Interviewer: The target is a DUF424 family protein from Thermofilum: MPASNFLVTEGEVSLILRVHREQGYTIVAICDKELLGRTIVQGDLQLHISEEFFAGDEVDAHDVREIAERISTADSVVAFGEKACKALQRIYPSVSEAVVTVGGVPHVQVFRTLIE

The starting nanobody, numbered sequentially along its chain, is: QVQLVESGGGLVQAGDSLRLSCAASGRAFAMYPMAWFRQAPGKEREFVAAIWLNGIGIYYADSVRGRFTISKDNAKNTVNLRMNSLKSEDTAIYYCAAGLAPNILKYRDESDYDYWGQGTQVTVSS

Designer: Every structure and outcome here is a prediction, with no binding measurements behind it.

Interviewer: What does L53F/I56L do in the binder's CDR2?

Designer: Predicted stability is about unchanged, so the starting design remains the reference. The new phenylalanine keeps target V78 and adds target F53. Leucine at 56 trades target F53 for F80 and loses the backbone hydrogen bond to target H48, while binder M31 leaves target Y25. The gains and losses may cancel.

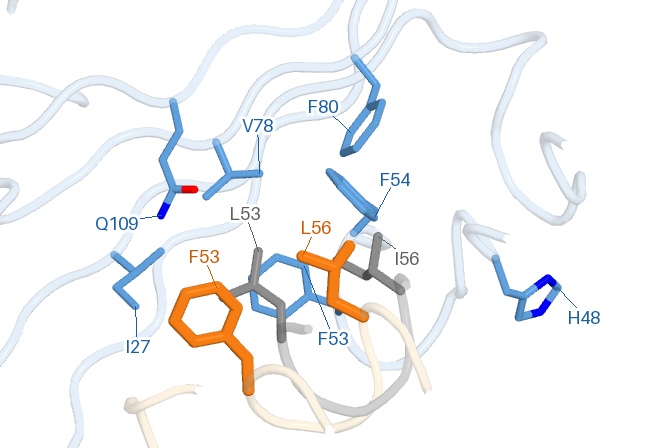
L53F/I56L near target H48, F53, F54, V78 and F80, with old side chains gray, new ones orange and target residues blue. Dashes in these pictures mark polar contacts in a single prediction; the description keeps to bonds found in a majority of the models.

Interviewer: And Y32M, in CDR1?

Designer: It is predicted to destabilize the complex. The tyrosine lies against target F111, whereas the methionine candidate cannot be placed reliably on the target. A flexible chain may be a poor substitute for ring-to-ring contact.

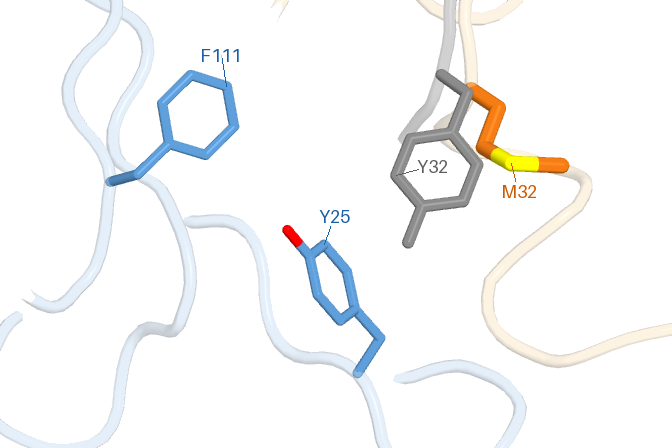
Y32M beside target Y25 and F111.

Interviewer: How does I104Y fare in CDR3?

Designer: A less stable complex is predicted here too. Isoleucine sits against target L47 and H107, and tyrosine yields no dependable binding arrangement. Its larger, hydroxyl-bearing ring may not fit there, though that is an inference.

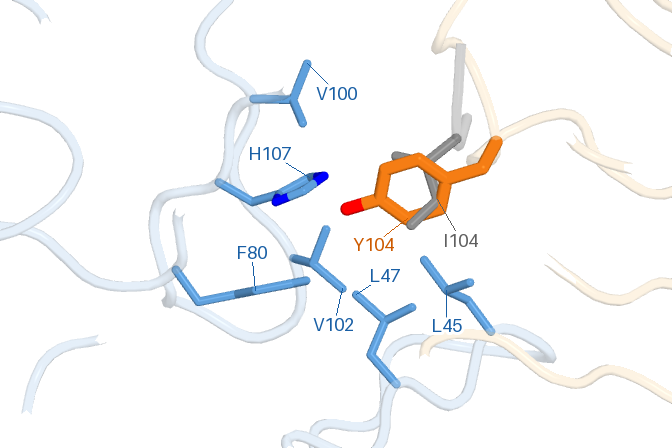
I104Y among target L45, L47, F80, V102 and H107.

Interviewer: What about A28T/M31E/G57A, across CDR1 and CDR2?

Designer: This candidate is predicted to stabilize the complex greatly and becomes the reference. Methionine at 31 contacts target Y25 and I27; glutamate contacts I27 and F111 and hydrogen-bonds to target S76. Its carbon stem and polar tip plausibly suit that mixed surface. Binder T28 only grazes target Y25, where alanine makes fuller contact, and A57, like glycine, merely brushes the target. Elsewhere, binder I104 gains target F80 and V102, while binder Y107 loses target L45. No single edit can take the credit.

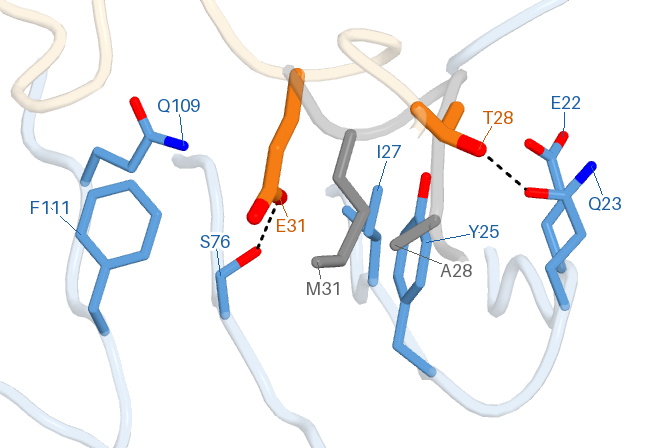
M31E and A28T with target Y25, I27, S76, Q109 and F111.

Interviewer: What happens with I56M on that background?

Designer: The prediction is essentially neutral, and isoleucine stays. Methionine preserves the backbone bond to target H48 and contact with target H48, F53 and F54, exchanging F80 for I49 and S50. Binder F29 also meets target Y25. Touching more residues does not necessarily add stability.

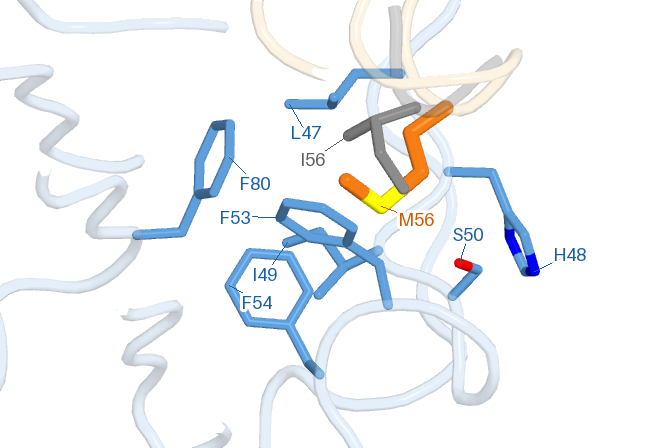
I56M near target H48, I49, S50, F53, F54 and F80.

Interviewer: And Y107I, in CDR3?

Designer: Strong destabilization is predicted. Tyrosine rests against target D44 and hydrogen-bonds to it, while isoleucine finds no lasting contact. The salt bridge from binder R65 to D44 disappears too, as does contact between binder I104 and target F80. Binder D62 no longer sits near the like-charged D44, but that relief appears insufficient. The tyrosine probably helps hold this target loop in place.

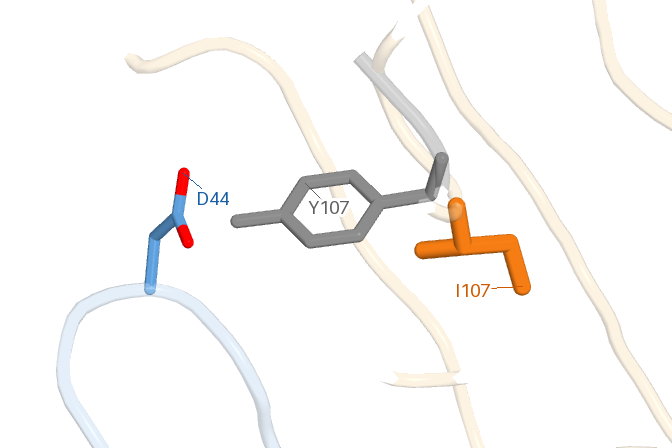
Y107I beside target D44.

Interviewer: How does E31Q/A57G/P102V compare?

Designer: It is predicted to destabilize the complex. Glutamine retains target I27 and the S76 hydrogen bond, and adds a backbone hydrogen bond with target Q109, but loses F111. Position 57 stays peripheral, and valine at 102 meets target F111 as proline does. Binder W52 gains target V78, F80 and a hydrogen bond to Q109, while binder I104 loses F80. These mixed changes do not clearly explain the result.

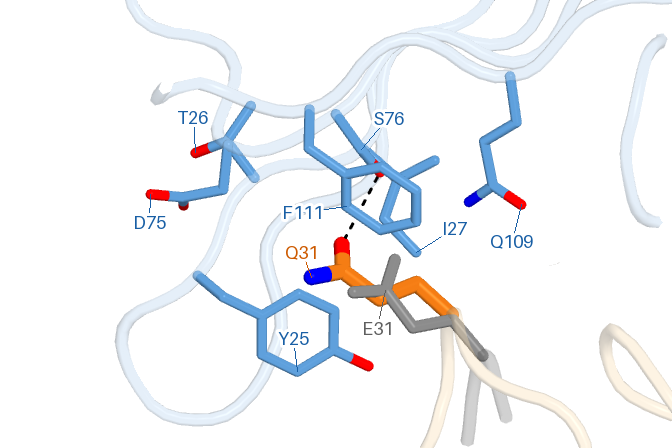
E31Q with target I27, S76, Q109 and F111.

Interviewer: What about T28A/E31L/A57G?

Designer: The predicted complex is much less stable. Alanine at 28 regains target Y25, and leucine contacts target Y25, I27 and S76, with a backbone hydrogen bond to Q109. Its side chain cannot hydrogen-bond to S76, however. Glycine at 57 remains marginal, but neighboring I58 loses its backbone bond with target Q46, and binder I104 loses target F80 and V102. New contacts from binder R27 and Y107 apparently cannot compensate.

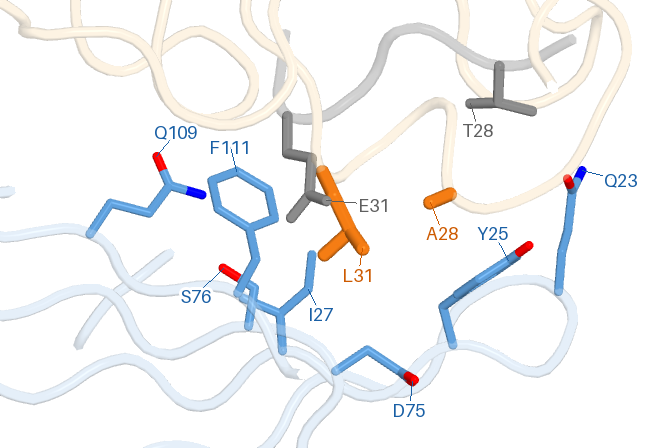
E31L and T28A near target Y25, I27, S76 and Q109.

Interviewer: What does I56V do?

Designer: Valine is predicted to stabilize the complex substantially, making this the new reference. It keeps the backbone bond with target H48 and contact with target F53, F54 and F80, giving up only the packing against H48. No new contact explains the gain. Perhaps a smaller beta-branched side chain fits these rings with less strain than isoleucine or methionine.

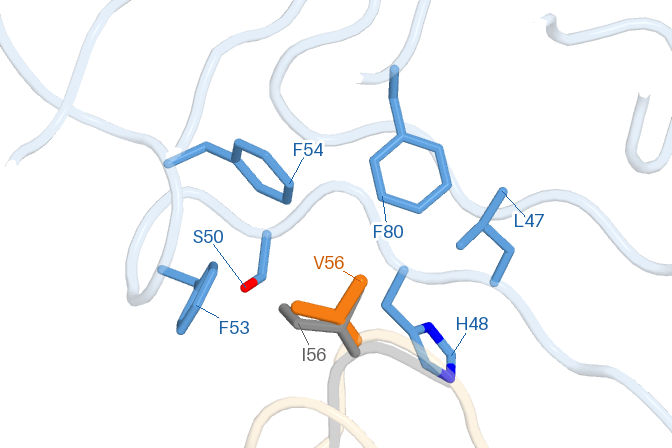
I56V with target H48, F53, F54 and F80.

Interviewer: And F29V/L53R/I104L, one edit in each CDR?

Designer: Together they are predicted to destabilize the complex severely. In the reference, binder F29 meets target Y25, binder L53 meets target F53 and V78, and binder I104 meets target L45, F80, V102 and H107. The candidate has no trustworthy placement. Removing a ring, putting charge against nonpolar residues and shifting a side-chain branch could each contribute.

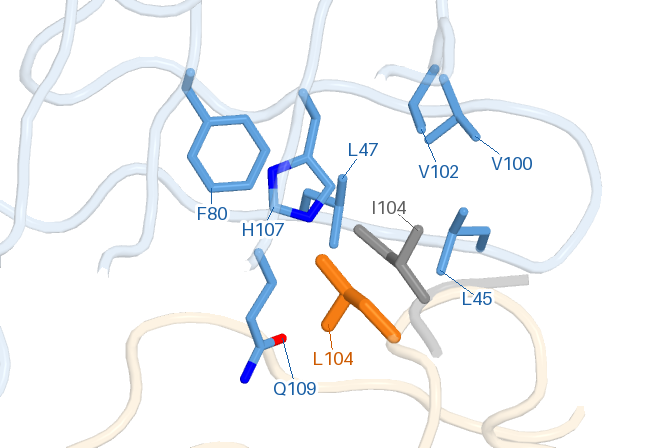
I104L among target L45, F80, V102 and H107.

Interviewer: Where does Y59F/L105E/Y107F land?

Designer: Far below the reference in predicted stability. Phenylalanine at 59 retains target D44 and L45. At 107 it still touches D44 but lacks the hydroxyl for the hydrogen bond. Glutamate replaces leucine against target V100, probably a poor setting for charge. Binder I104 also loses target L45, F80 and H107, although binder R27 gains target Y25.

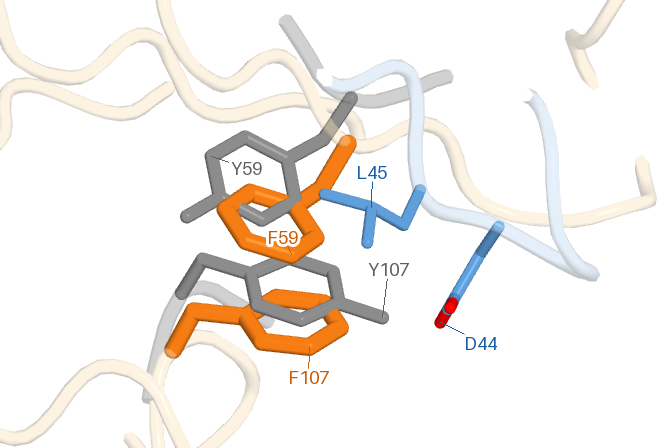
Y59F and Y107F beside target D44 and L45.

Interviewer: What comes of A30V/L53G/P102K?

Designer: A large predicted destabilization. Valine at 30 reaches target Y25, where alanine only skims target I27 and F53, and lysine at 102 keeps target F111. Glycine, however, gives up leucine's contact with target F53 and V78, possibly leaving that nonpolar patch uncovered. Binder W52 and I104 also lose target H107 and L45, respectively.

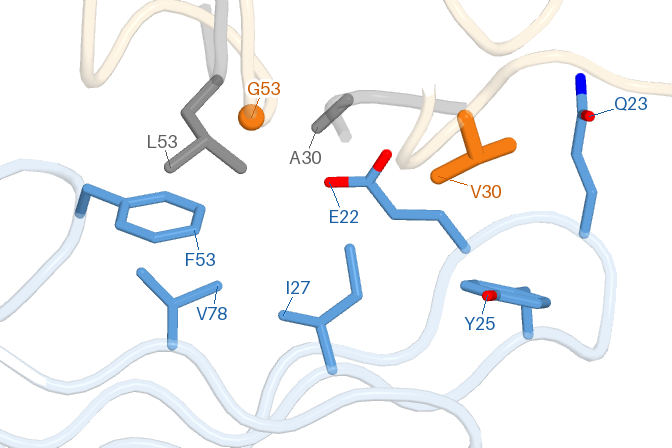
A30V and L53G near target Y25, I27, F53 and V78.

Interviewer: How about R27K/V56P?

Designer: The pair is predicted to destabilize the complex sharply. Lysine loses arginine's hydrogen bond to the backbone of target Q23 and finds no stable partner. Proline retains the backbone bond with target H48 and contact with target F53, but loses F54 and F80. Binder W52 gains target V78, yet binder E31 loses its hydrogen bonds to target Y25 and S76, suggesting a disturbance beyond the edited sites.

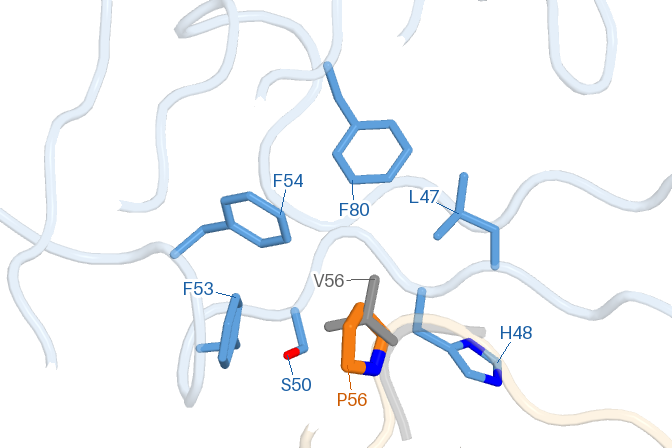
V56P with target H48, F53, F54 and F80.

Interviewer: And R27K/P33K?

Designer: This pair is predicted to stabilize the complex and is carried forward as the reference. Lysine at 27 lies against target Q23 in place of arginine's hydrogen bond. Neither residue at 33 makes a persistent target contact, and binder Y59 loses target D44, so the contacts leave the gain unexplained. Since R27K is acceptable here, proline is the likelier problem in the previous candidate.

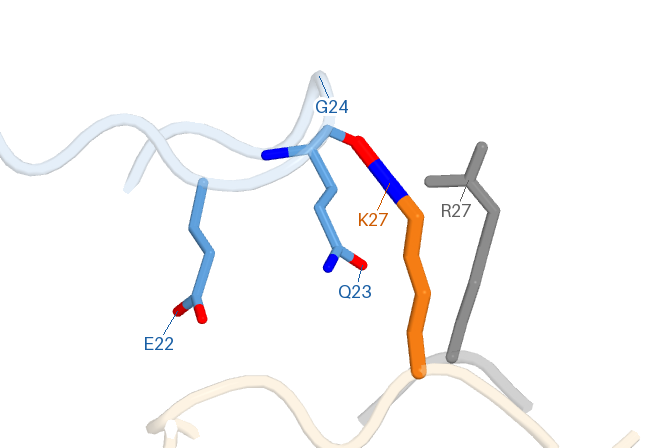
R27K beside target E22, Q23 and G24.

Interviewer: What is the effect of V56S/I58V/N103Y?

Designer: Predicted stability falls steeply. Serine keeps the backbone bond with target H48 and adds a hydrogen bond to target S50, but loses valine's contact with target F53 and F54. Valine at 58 preserves the backbone bond with target Q46, and position 103 stays at the fringe. Binder L53 gains target F80 and binder Y59 regains target D44, while binder K27 leaves target Q23. A polar bond may be poor compensation for uncovering aromatic rings.

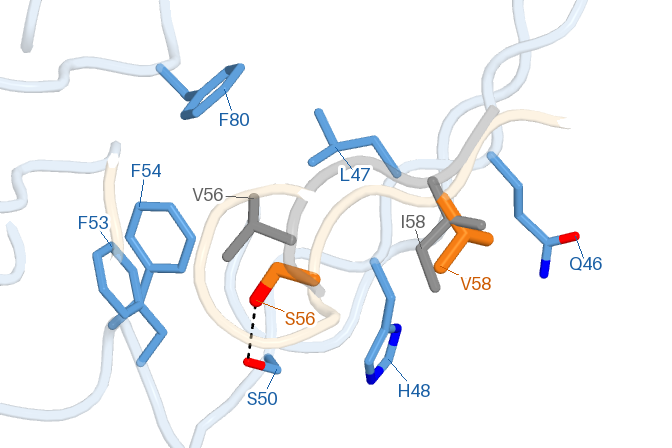
V56S and I58V near target Q46, H48, S50, F53 and F54.

Interviewer: What about F29Y/E31S?

Designer: It is predicted to destabilize the complex greatly. Tyrosine meets target Y25 as phenylalanine does. Serine still hydrogen-bonds to target S76, but lacks the reference glutamate's bond to target Q109 and its contact with Y25, I27 and F111. Binder L53 loses target F53 and V78, and binder K27 loses target Q23, despite gains at binder N54, V56 and Y59. The S76 bond alone seems insufficient.

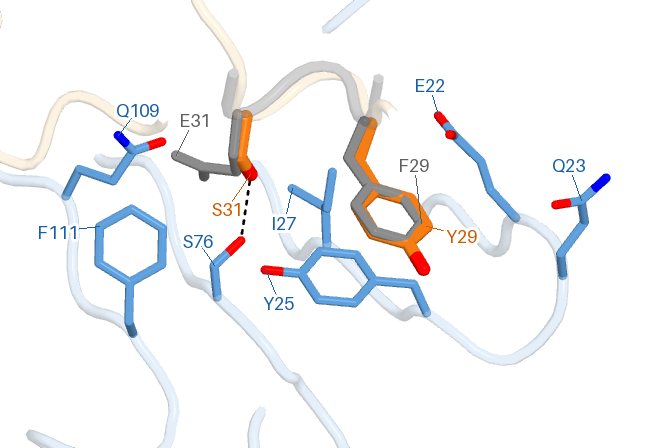
E31S and F29Y with target Y25, I27, S76, Q109 and F111.

Interviewer: Which design is best overall?

Designer: The one carrying R27K/A28T/M31E/P33K/I56V/G57A. Its complex is predicted to be far more stable than the starting one, with a confidently modelled interface. Its sequence is: QVQLVESGGGLVQAGDSLRLSCAASGKTFAEYKMAWFRQAPGKEREFVAAIWLNGVAIYYADSVRGRFTISKDNAKNTVNLRMNSLKSEDTAIYYCAAGLAPNILKYRDESDYDYWGQGTQVTVSS

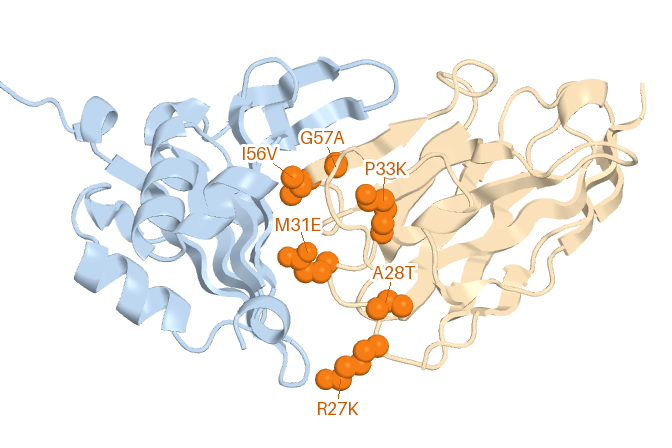
The whole final complex, with the target pale blue, the binder pale orange and side chains that differ from the start as orange spheres.

Interviewer: So what does this target want from a binder?

Designer: The predictions favor backbone pairing from binder V56, I58 and Y60 to target H48, Q46 and D44, supported by well-fitted nonpolar side chains. That means compact valine at 56 against target F53 and F54, leucine at 53 over target F53 and V78, and isoleucine at 104 among target L45, F80, V102 and H107.

Around target D44, they favor binder Y107 with its hydroxyl, plus salt bridges from binder R65 and R108. In CDR1, they favor aromatic residues at 29 and 32, and glutamate at 31, which spans nonpolar surface while bonding to target S76 and Q109.

Single edits argue against Y32M, I104Y and Y107I. With less certainty, because the edits come in groups, the predictions also disfavor serine or proline at 56, glycine or arginine at 53, glutamate at 105, and replacing E31. Throughout, they favor keeping these anchors in place over simply adding contacts.